Nanobody design against an Amphi-Trp domain-containing protein

Target, Amphi-Trp domain-containing protein: MHGKPSNLTAESYNEQIEQLVALKSALARLDCVETMDINHDENGRIRGRVSLRHGERFYNFNETIVDHPVKIVAVYSDDRTETTPDGTRREAVEVRVLIRET

Starting nanobody, numbered sequentially along the chain: QVQLVESGGGLVQAGDSLRLSCAASGRHFGFYAMGWFRQALGKEREFVAVILPFGGGTYYTDSVKGRFTISRDNAKNTVYLQMNSLKPEDTAVYYCARFKFFFPDDDDYEKYVDYWGQGTQVTVSS

Computed backbone of the complex, before any changes:
């Protein structure tokens, strides 16, 4: 863990940690989020990558993002065929996003 | 398979406005970045504007900032380009595009386009 920047208070430092935890917790509750790798960068700002599950159910991803101090800065989207749990194949979309603190 | 069909082009005078539309066929429109390119006679095709999915924002080439606005309606599978204060320099064929990938810091947005429309002509007379 790096030392605190000279201008931070204990309250500001805790706020950065709380913001990161709140974002990760909110995303972890969404069915559409498959994986995430979200951390602070070297300047203490949030950045990360989120992979979304394929298919038609992208519940509230945008509405979750706008409640936090981050934005989507890059998007990859590609049509895929996926196998559902019952063994059938269907059309889906692979989506990966990059996020950054606003 | 995806088809993109532009409409709304035409002949207008400098200072006029036009609204271009691009209707996309197929599923999953709402998951993709969508945008516009243009190609003036004798020039290479150039990026104009993009709108990211999921409320991720919009980006514009410098020469159209403040004059053009890109928007989307996911329920209608349609992306729009509102073009205000048109100049003769805006004369071009305008192409709708679907992006497999978009990142504003990239130097070549066209290489990640996976579907193009056929284009619609915009002519701005002085």
């Amino acid at each position: 863990m790096h030392g605190k920047p000279s201008n931070l208070t204990a309250e500001s430092y805790n706020e950065q940690i709380e913001q990161l935890v709140a974002l990760k917790s909110a995303l972890a509750r969404l069915d559409c989020v498959e994986t995430m790798d979200i951390n602070h960068d070297e300047n203490g700002r949030i950045r990360g990558r989120v992979s979304l599950r394929h298919g038609e159910r992208f519940y509230n991803f945008n509405e979750t993002i706008v409640d936090h101090p981050v934005k989507i800065v890059a998007v990859y989207s590609d049509d895929r065929t996926e196998t559902t749990p019952d063994g059938t194949r269907r059309e889906a979309v692979e989506v990966r996003v990059l996020i950054r603190e606003t | 398979q995806v088809q993109l069909v532009e409409s709304g082009g035409g002949l207008v005078q400098a200072g006029d406005s036009l609204r271009l539309s691009c209707a996309a066929s197929g599923r999953h429109f709402g998951f993709y970045a969508m945008g516009w390119f243009r190609q003036a006679l004798g020039k290479e095709r150039e990026f104009v504007a993009v709108i990211l999915p999921f409320g991720g924002g919009t980006y514009y080439t410098d020469s159209v900032k403040g004059r053009f606005t890109i928007s989307r309606d996911n329920a209608k599978n349609t992306v729009y380009l509102q073009m205000n204060s048109l100049k003769p320099e805006d004369t071009a064929v305008y192409y709708c595009a679907r992006f497999k990938f978009f990142f504003p810091d990239d130097d070549d947005y066209e290489k990640y386009v996976d579907y193009w429309g056929q284009g619609t002509q915009v002519t701005v007379s002085s």

Every structure and outcome here is predicted, and none comes from measurement.

Round 1. What does Y32R in the binder's CDR1 do? Result: It is predicted to bind more weakly than the starting design. Y32 lies against target S77, D78 and V93 and hydrogen-bonds to D79. Arginine still reaches S77 and V93 and forms a salt bridge with D79, but binder F31 loses its backbone bond to target S77, and binder F101 leaves target V75. The charge pair apparently cannot compensate.

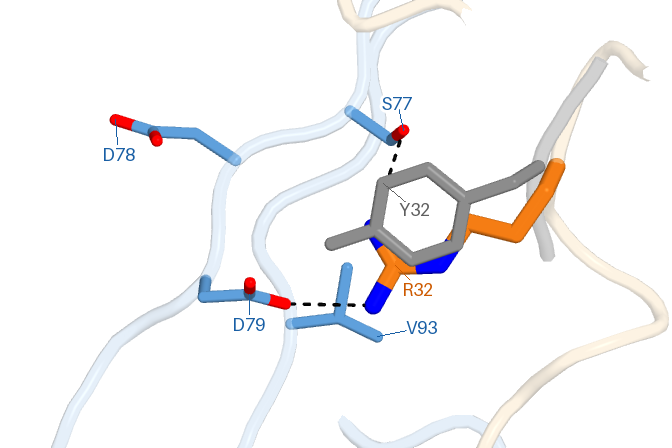
Y32R, with the old side chain gray, the new one orange, and target S77, D78, D79 and V93 blue. Here and below, any dashes link polar atoms that lie close in one sampled model; the text follows the consensus of the predictions, so the two can differ.

Round 2. How does Y32S fare at the same position? Result: The swap is computed to be highly unfavorable. No reliable binding geometry emerges. Serine keeps a hydroxyl but is probably too short to reach target D79 and V93.

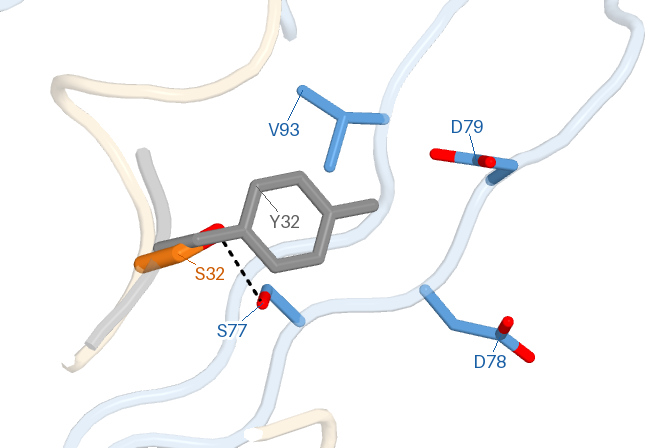
Y32S beside target S77, D78, D79 and V93.

Round 3. What follows from F54L in CDR2? Result: Computed binding hardly changes, and the starting design remains the current lead. Phenylalanine touches target F58, F61, I72 and V95, while leucine retains only F58. A smaller hydrophobic group seems to suffice.

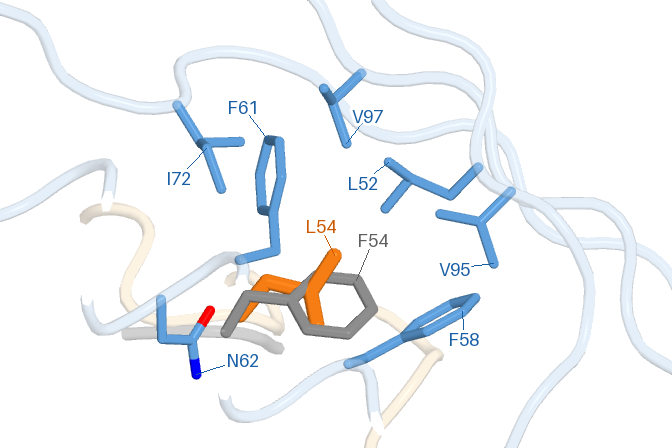
F54L among target residues including F58, F61, I72 and V95.

Round 4. What happens when F31H in CDR1 joins F101A and P104L in CDR3? Result: The set is predicted to stabilize the complex and becomes the current lead. Like F31, H31 contacts target V93 and bonds through its backbone to S77, but it trades F58 for V95 and a hydrogen bond to the target's G55 backbone. A101 keeps target Y76 and releases V75. Where proline only grazes target V73, L104 rests against it and forms a backbone-to-backbone hydrogen bond, plausibly because leucine has the amide hydrogen that proline lacks. Binder F103 gains target Y76, while binder Y32, F54 and K100 lose the target's D79 backbone, I72 and Y76, respectively. No single swap can take the credit.

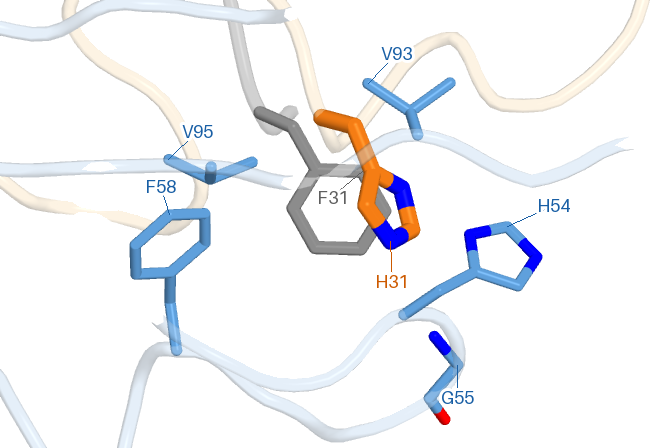
F31H with target H54, G55, F58, V93 and V95.

Round 5. How do F102E, F103W and L104I act together in CDR3? Result: Computed binding goes down sharply. In the current lead, binder F102 and L104 pair with the target strand's backbone at V75 and V73, and binder F103 covers target A74 and Y76. The variant cannot be placed reliably, so contacts do not reveal the cause.

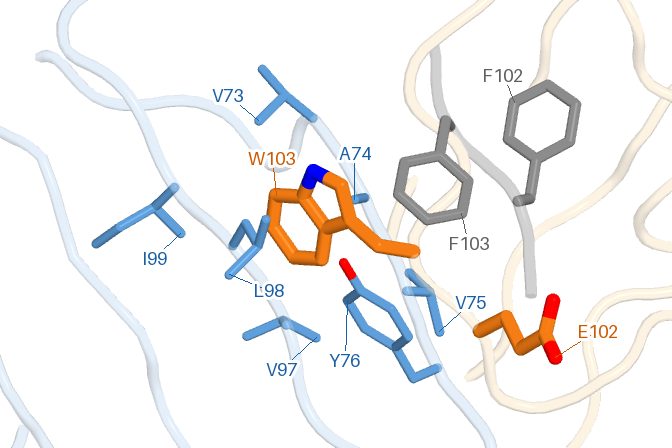
F103W and F102E, overlaid on the earlier design's pose, near target V73, A74, V75 and Y76.

Round 6. What comes of H31P, P53Y and F102M, one in each CDR? Result: The variant is far inferior by the score, and its binding geometry is uncertain. In the current lead, H31 contacts target G55, S77, V93 and V95, P53 sits against target F58 and V75, and F102 bonds to the V75 backbone. Proline may distort CDR1, or tyrosine may crowd the surface, but the effects cannot be separated.

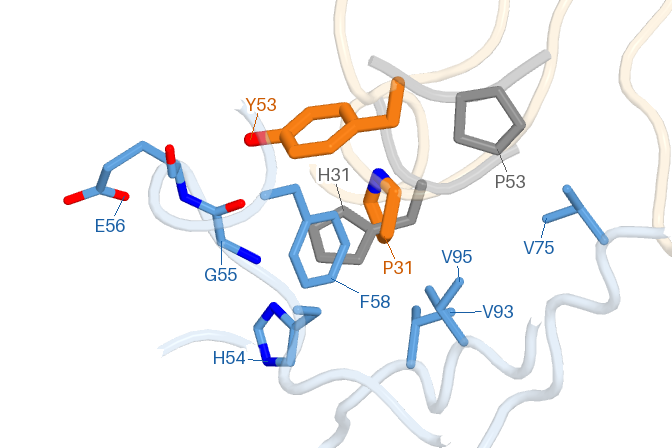
H31P and P53Y near target G55, F58, V75, V93 and V95.

Round 7. What does P53E alone do in CDR2? Result: It is predicted to destabilize the complex greatly. No dependable pose is found. Glutamate would bring a charge to the nonpolar target F58 and V75 and remove proline's rigidity, and either could be costly.

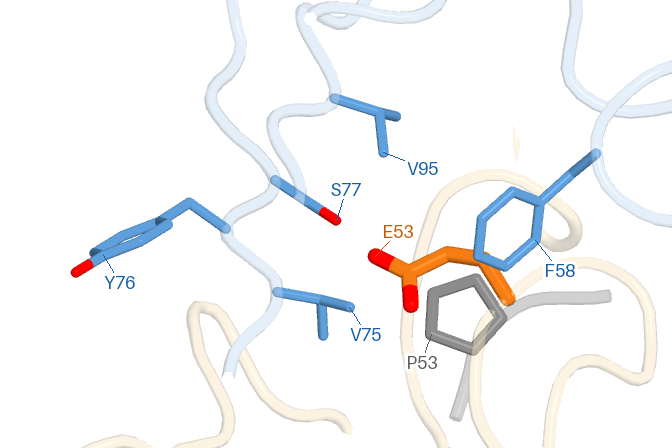
P53E with target F58, V75, Y76, S77 and V95.

Round 8. How does G56A in CDR2 compare? Result: It is computed to be roughly neutral and is not kept. Glycine only brushes target N62 and I72, whereas alanine meets F58 and bonds through its backbone to N62. Binder K100 loses its salt bridge to target D78, perhaps cancelling the gain.

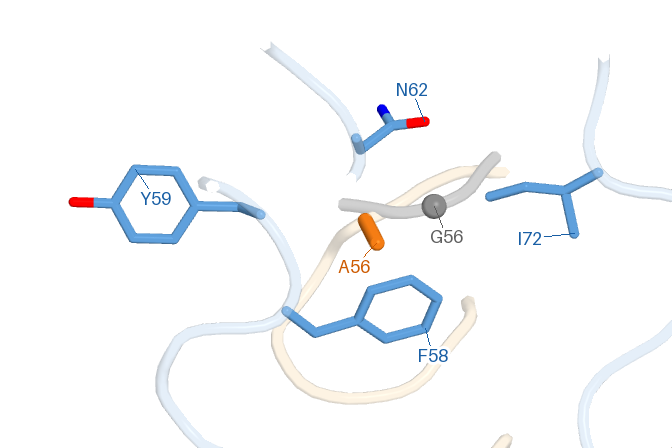
G56A beside target F58, Y59, N62 and I72.

Round 9. What is the effect of Y32N, G55H and K100Y, spanning the three CDRs? Result: The variant is predicted to bind far more weakly, with no trustworthy pose. The swaps remove the side chains by which Y32 bonds to target D79 and K100 pairs with target D78. They also add bulk at binder G55, which skims target Y59 and N62. Any of these might contribute.

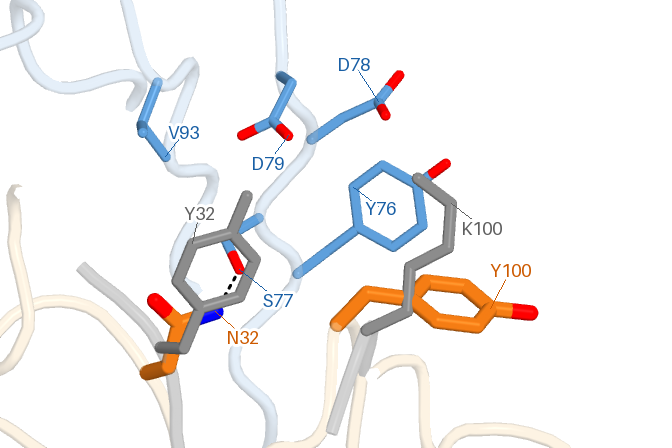
K100Y and Y32N with target Y76, S77, D78, D79 and V93.

Round 10. What does the CDR3 swap F102E do by itself? Result: Computed binding falls steeply. F102 bonds to target V75 through its backbone, and the variant has no reliable pose to compare. A charge may be poorly tolerated beside that valine. This swap alone could account for round 5.

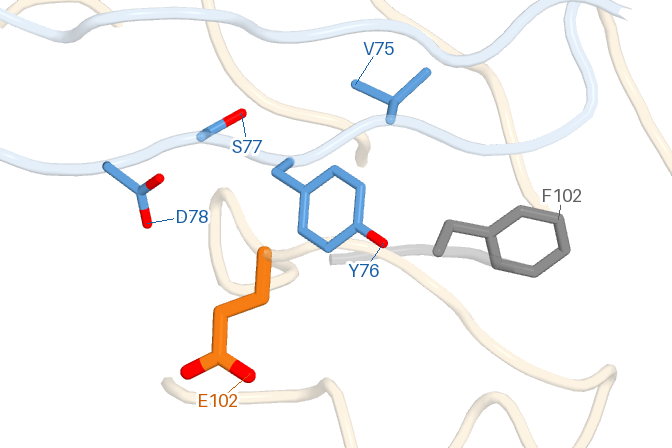
F102E, overlaid on the earlier design's pose, beside target V75, Y76, S77 and D78.

Round 11. How does K100Y in CDR3 fare alone? Result: It is inferior to the current lead by the score. The backbone bond to target S77 survives, but the salt bridge to D78 disappears, suggesting that lysine's positive charge is useful beside this acidic stretch.

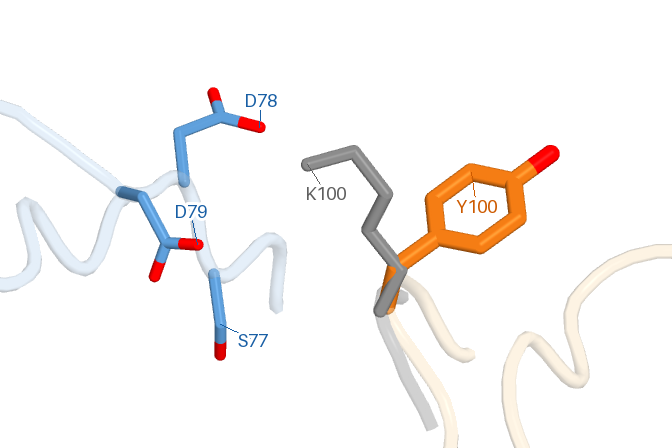
K100Y next to target S77, D78 and D79.

Round 12. What happens with F103A in CDR3? Result: The variant is predicted to bind more tightly and becomes the current lead. Phenylalanine lies on target A74 and Y76, while alanine makes only glancing contact with them and V73. Binder H31 gains packing against target H54. Removing the ring may let the nanobody settle better, though the local contacts do not explain the gain.

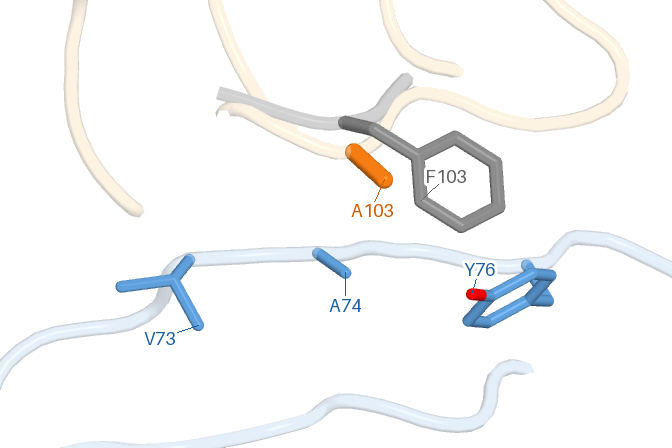
F103A with target V73, A74 and Y76.

Round 13. What do H28T and H31L in CDR1 do alongside Y59R in CDR2? Result: Together they are computed to be strongly unfavorable. T28 keeps target V93 but loses H54. L31 retains target F58, S77 and V93 but loses H54, G55 and V95, and its side chain cannot form histidine's hydrogen bonds. Binder R59 gives up tyrosine's bond to the target's I72 backbone. These losses seem to outweigh new contacts from binder F54 and G55, though no swap is isolated.

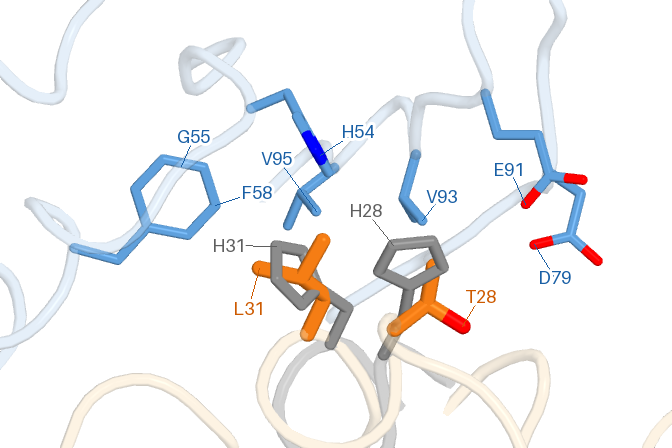
H31L and H28T near target H54, G55, F58, V93 and V95.

Round 14. What does G56T bring to CDR2? Result: Computed binding stays about level, and glycine is retained. Threonine turns a faint contact with target N62 into a firmer one, and binder P53 gains target V95. However, binder F54 loses a backbone bond to N62, so the changes may balance.

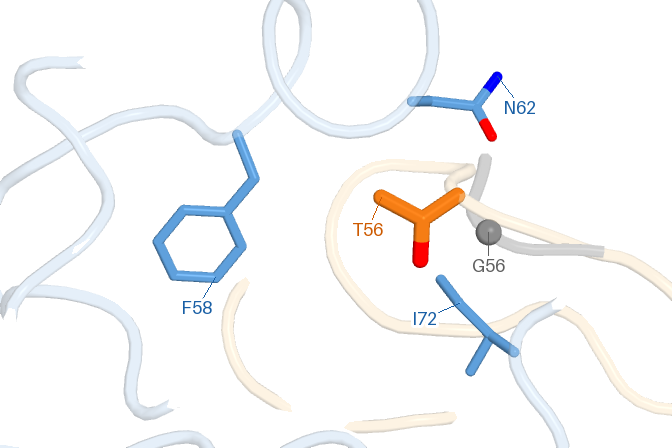
G56T beside target F58, N62 and I72.

Round 15. How does adding a hydroxyl through F102Y affect CDR3? Result: It is predicted to destabilize the complex severely. The backbone bond to target V75 persists. Binder H31 loses its bond to target H54 and its contact with F58, and binder L52 leaves target I72, although binder F54 gains target L52 and V95. The position may disfavor polar groups, but its own contacts do not explain so large a drop.

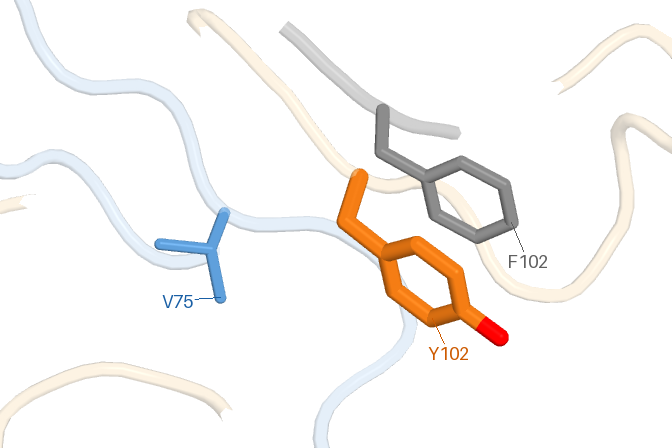
F102Y next to target V75.

Round 16. What follows from L52M in the binder's CDR2? Result: Computed binding goes down. Leucine touches target I72 and V75, while methionine keeps only V75. Binder H28 and H31 also lose target H54. The branched side chain probably fits this hydrophobic patch better.

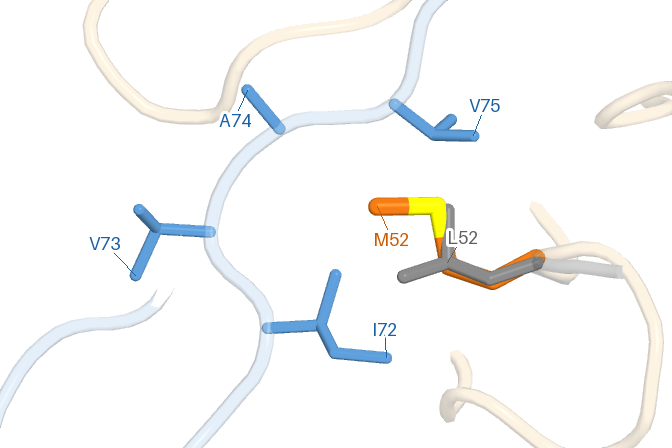
L52M with target I72, V73, A74 and V75.

Round 17. What does Y32L do in CDR1? Result: The variant is predicted to bind much more weakly. Leucine scarcely reaches target S77 and loses tyrosine's contacts with D79 and V93. Binder H28 loses target H54, and binder H31 loses its bond to H54 and contact with V95, while binder F54 and G55 gain contacts. Since arginine costs less than serine or leucine, this position seems to need both length and a polar tip.

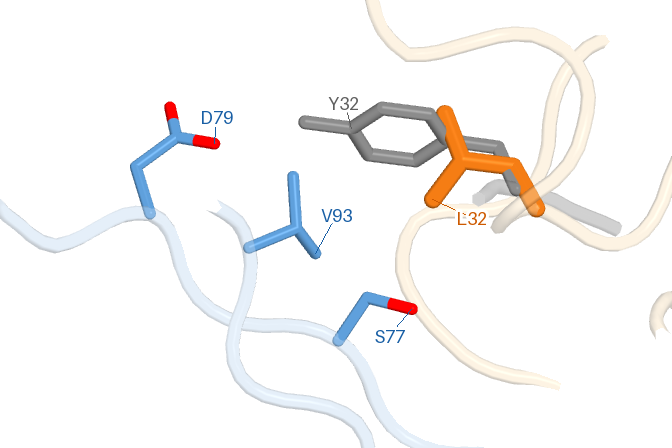
Y32L beside target S77, D79 and V93.

The best design overall comes from round 12 and carries F31H, F101A, F103A and P104L. It is far superior to the start by the score, and its interface is predicted with moderate confidence.

Final sequence: QVQLVESGGGLVQAGDSLRLSCAASGRHFGHYAMGWFRQALGKEREFVAVILPFGGGTYYTDSVKGRFTISRDNAKNTVYLQMNSLKPEDTAVYYCARFKAFALDDDDYEKYVDYWGQGTQVTVSS

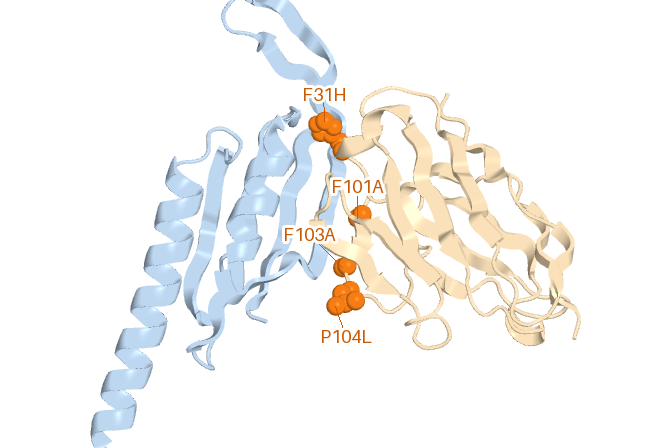
The final complex, with the target pale blue, the binder pale orange and side chains that differ from the start as orange spheres.

The predictions favor a CDR3 whose backbone at K100, F102 and L104 pairs with the target strand at S77, V75 and V73. They prefer a positive charge at binder position 100 for target D78, phenylalanine at 102 and a small side chain at 103. A101 and L104 are supported only as a set with H31.

In CDR1, they favor tyrosine at 32, spanning target V93 and D79, and the best design uses histidines at 28 and 31 to engage the target loop around H54. In CDR2, nonpolar L52 and P53 suit target V75, while binder position 54 tolerates leucine and 56 accepts alanine or threonine. The predictions argue against glutamate at binder position 53 or 102, tyrosine at 100 or 102, methionine at 52, and every tested replacement of Y32.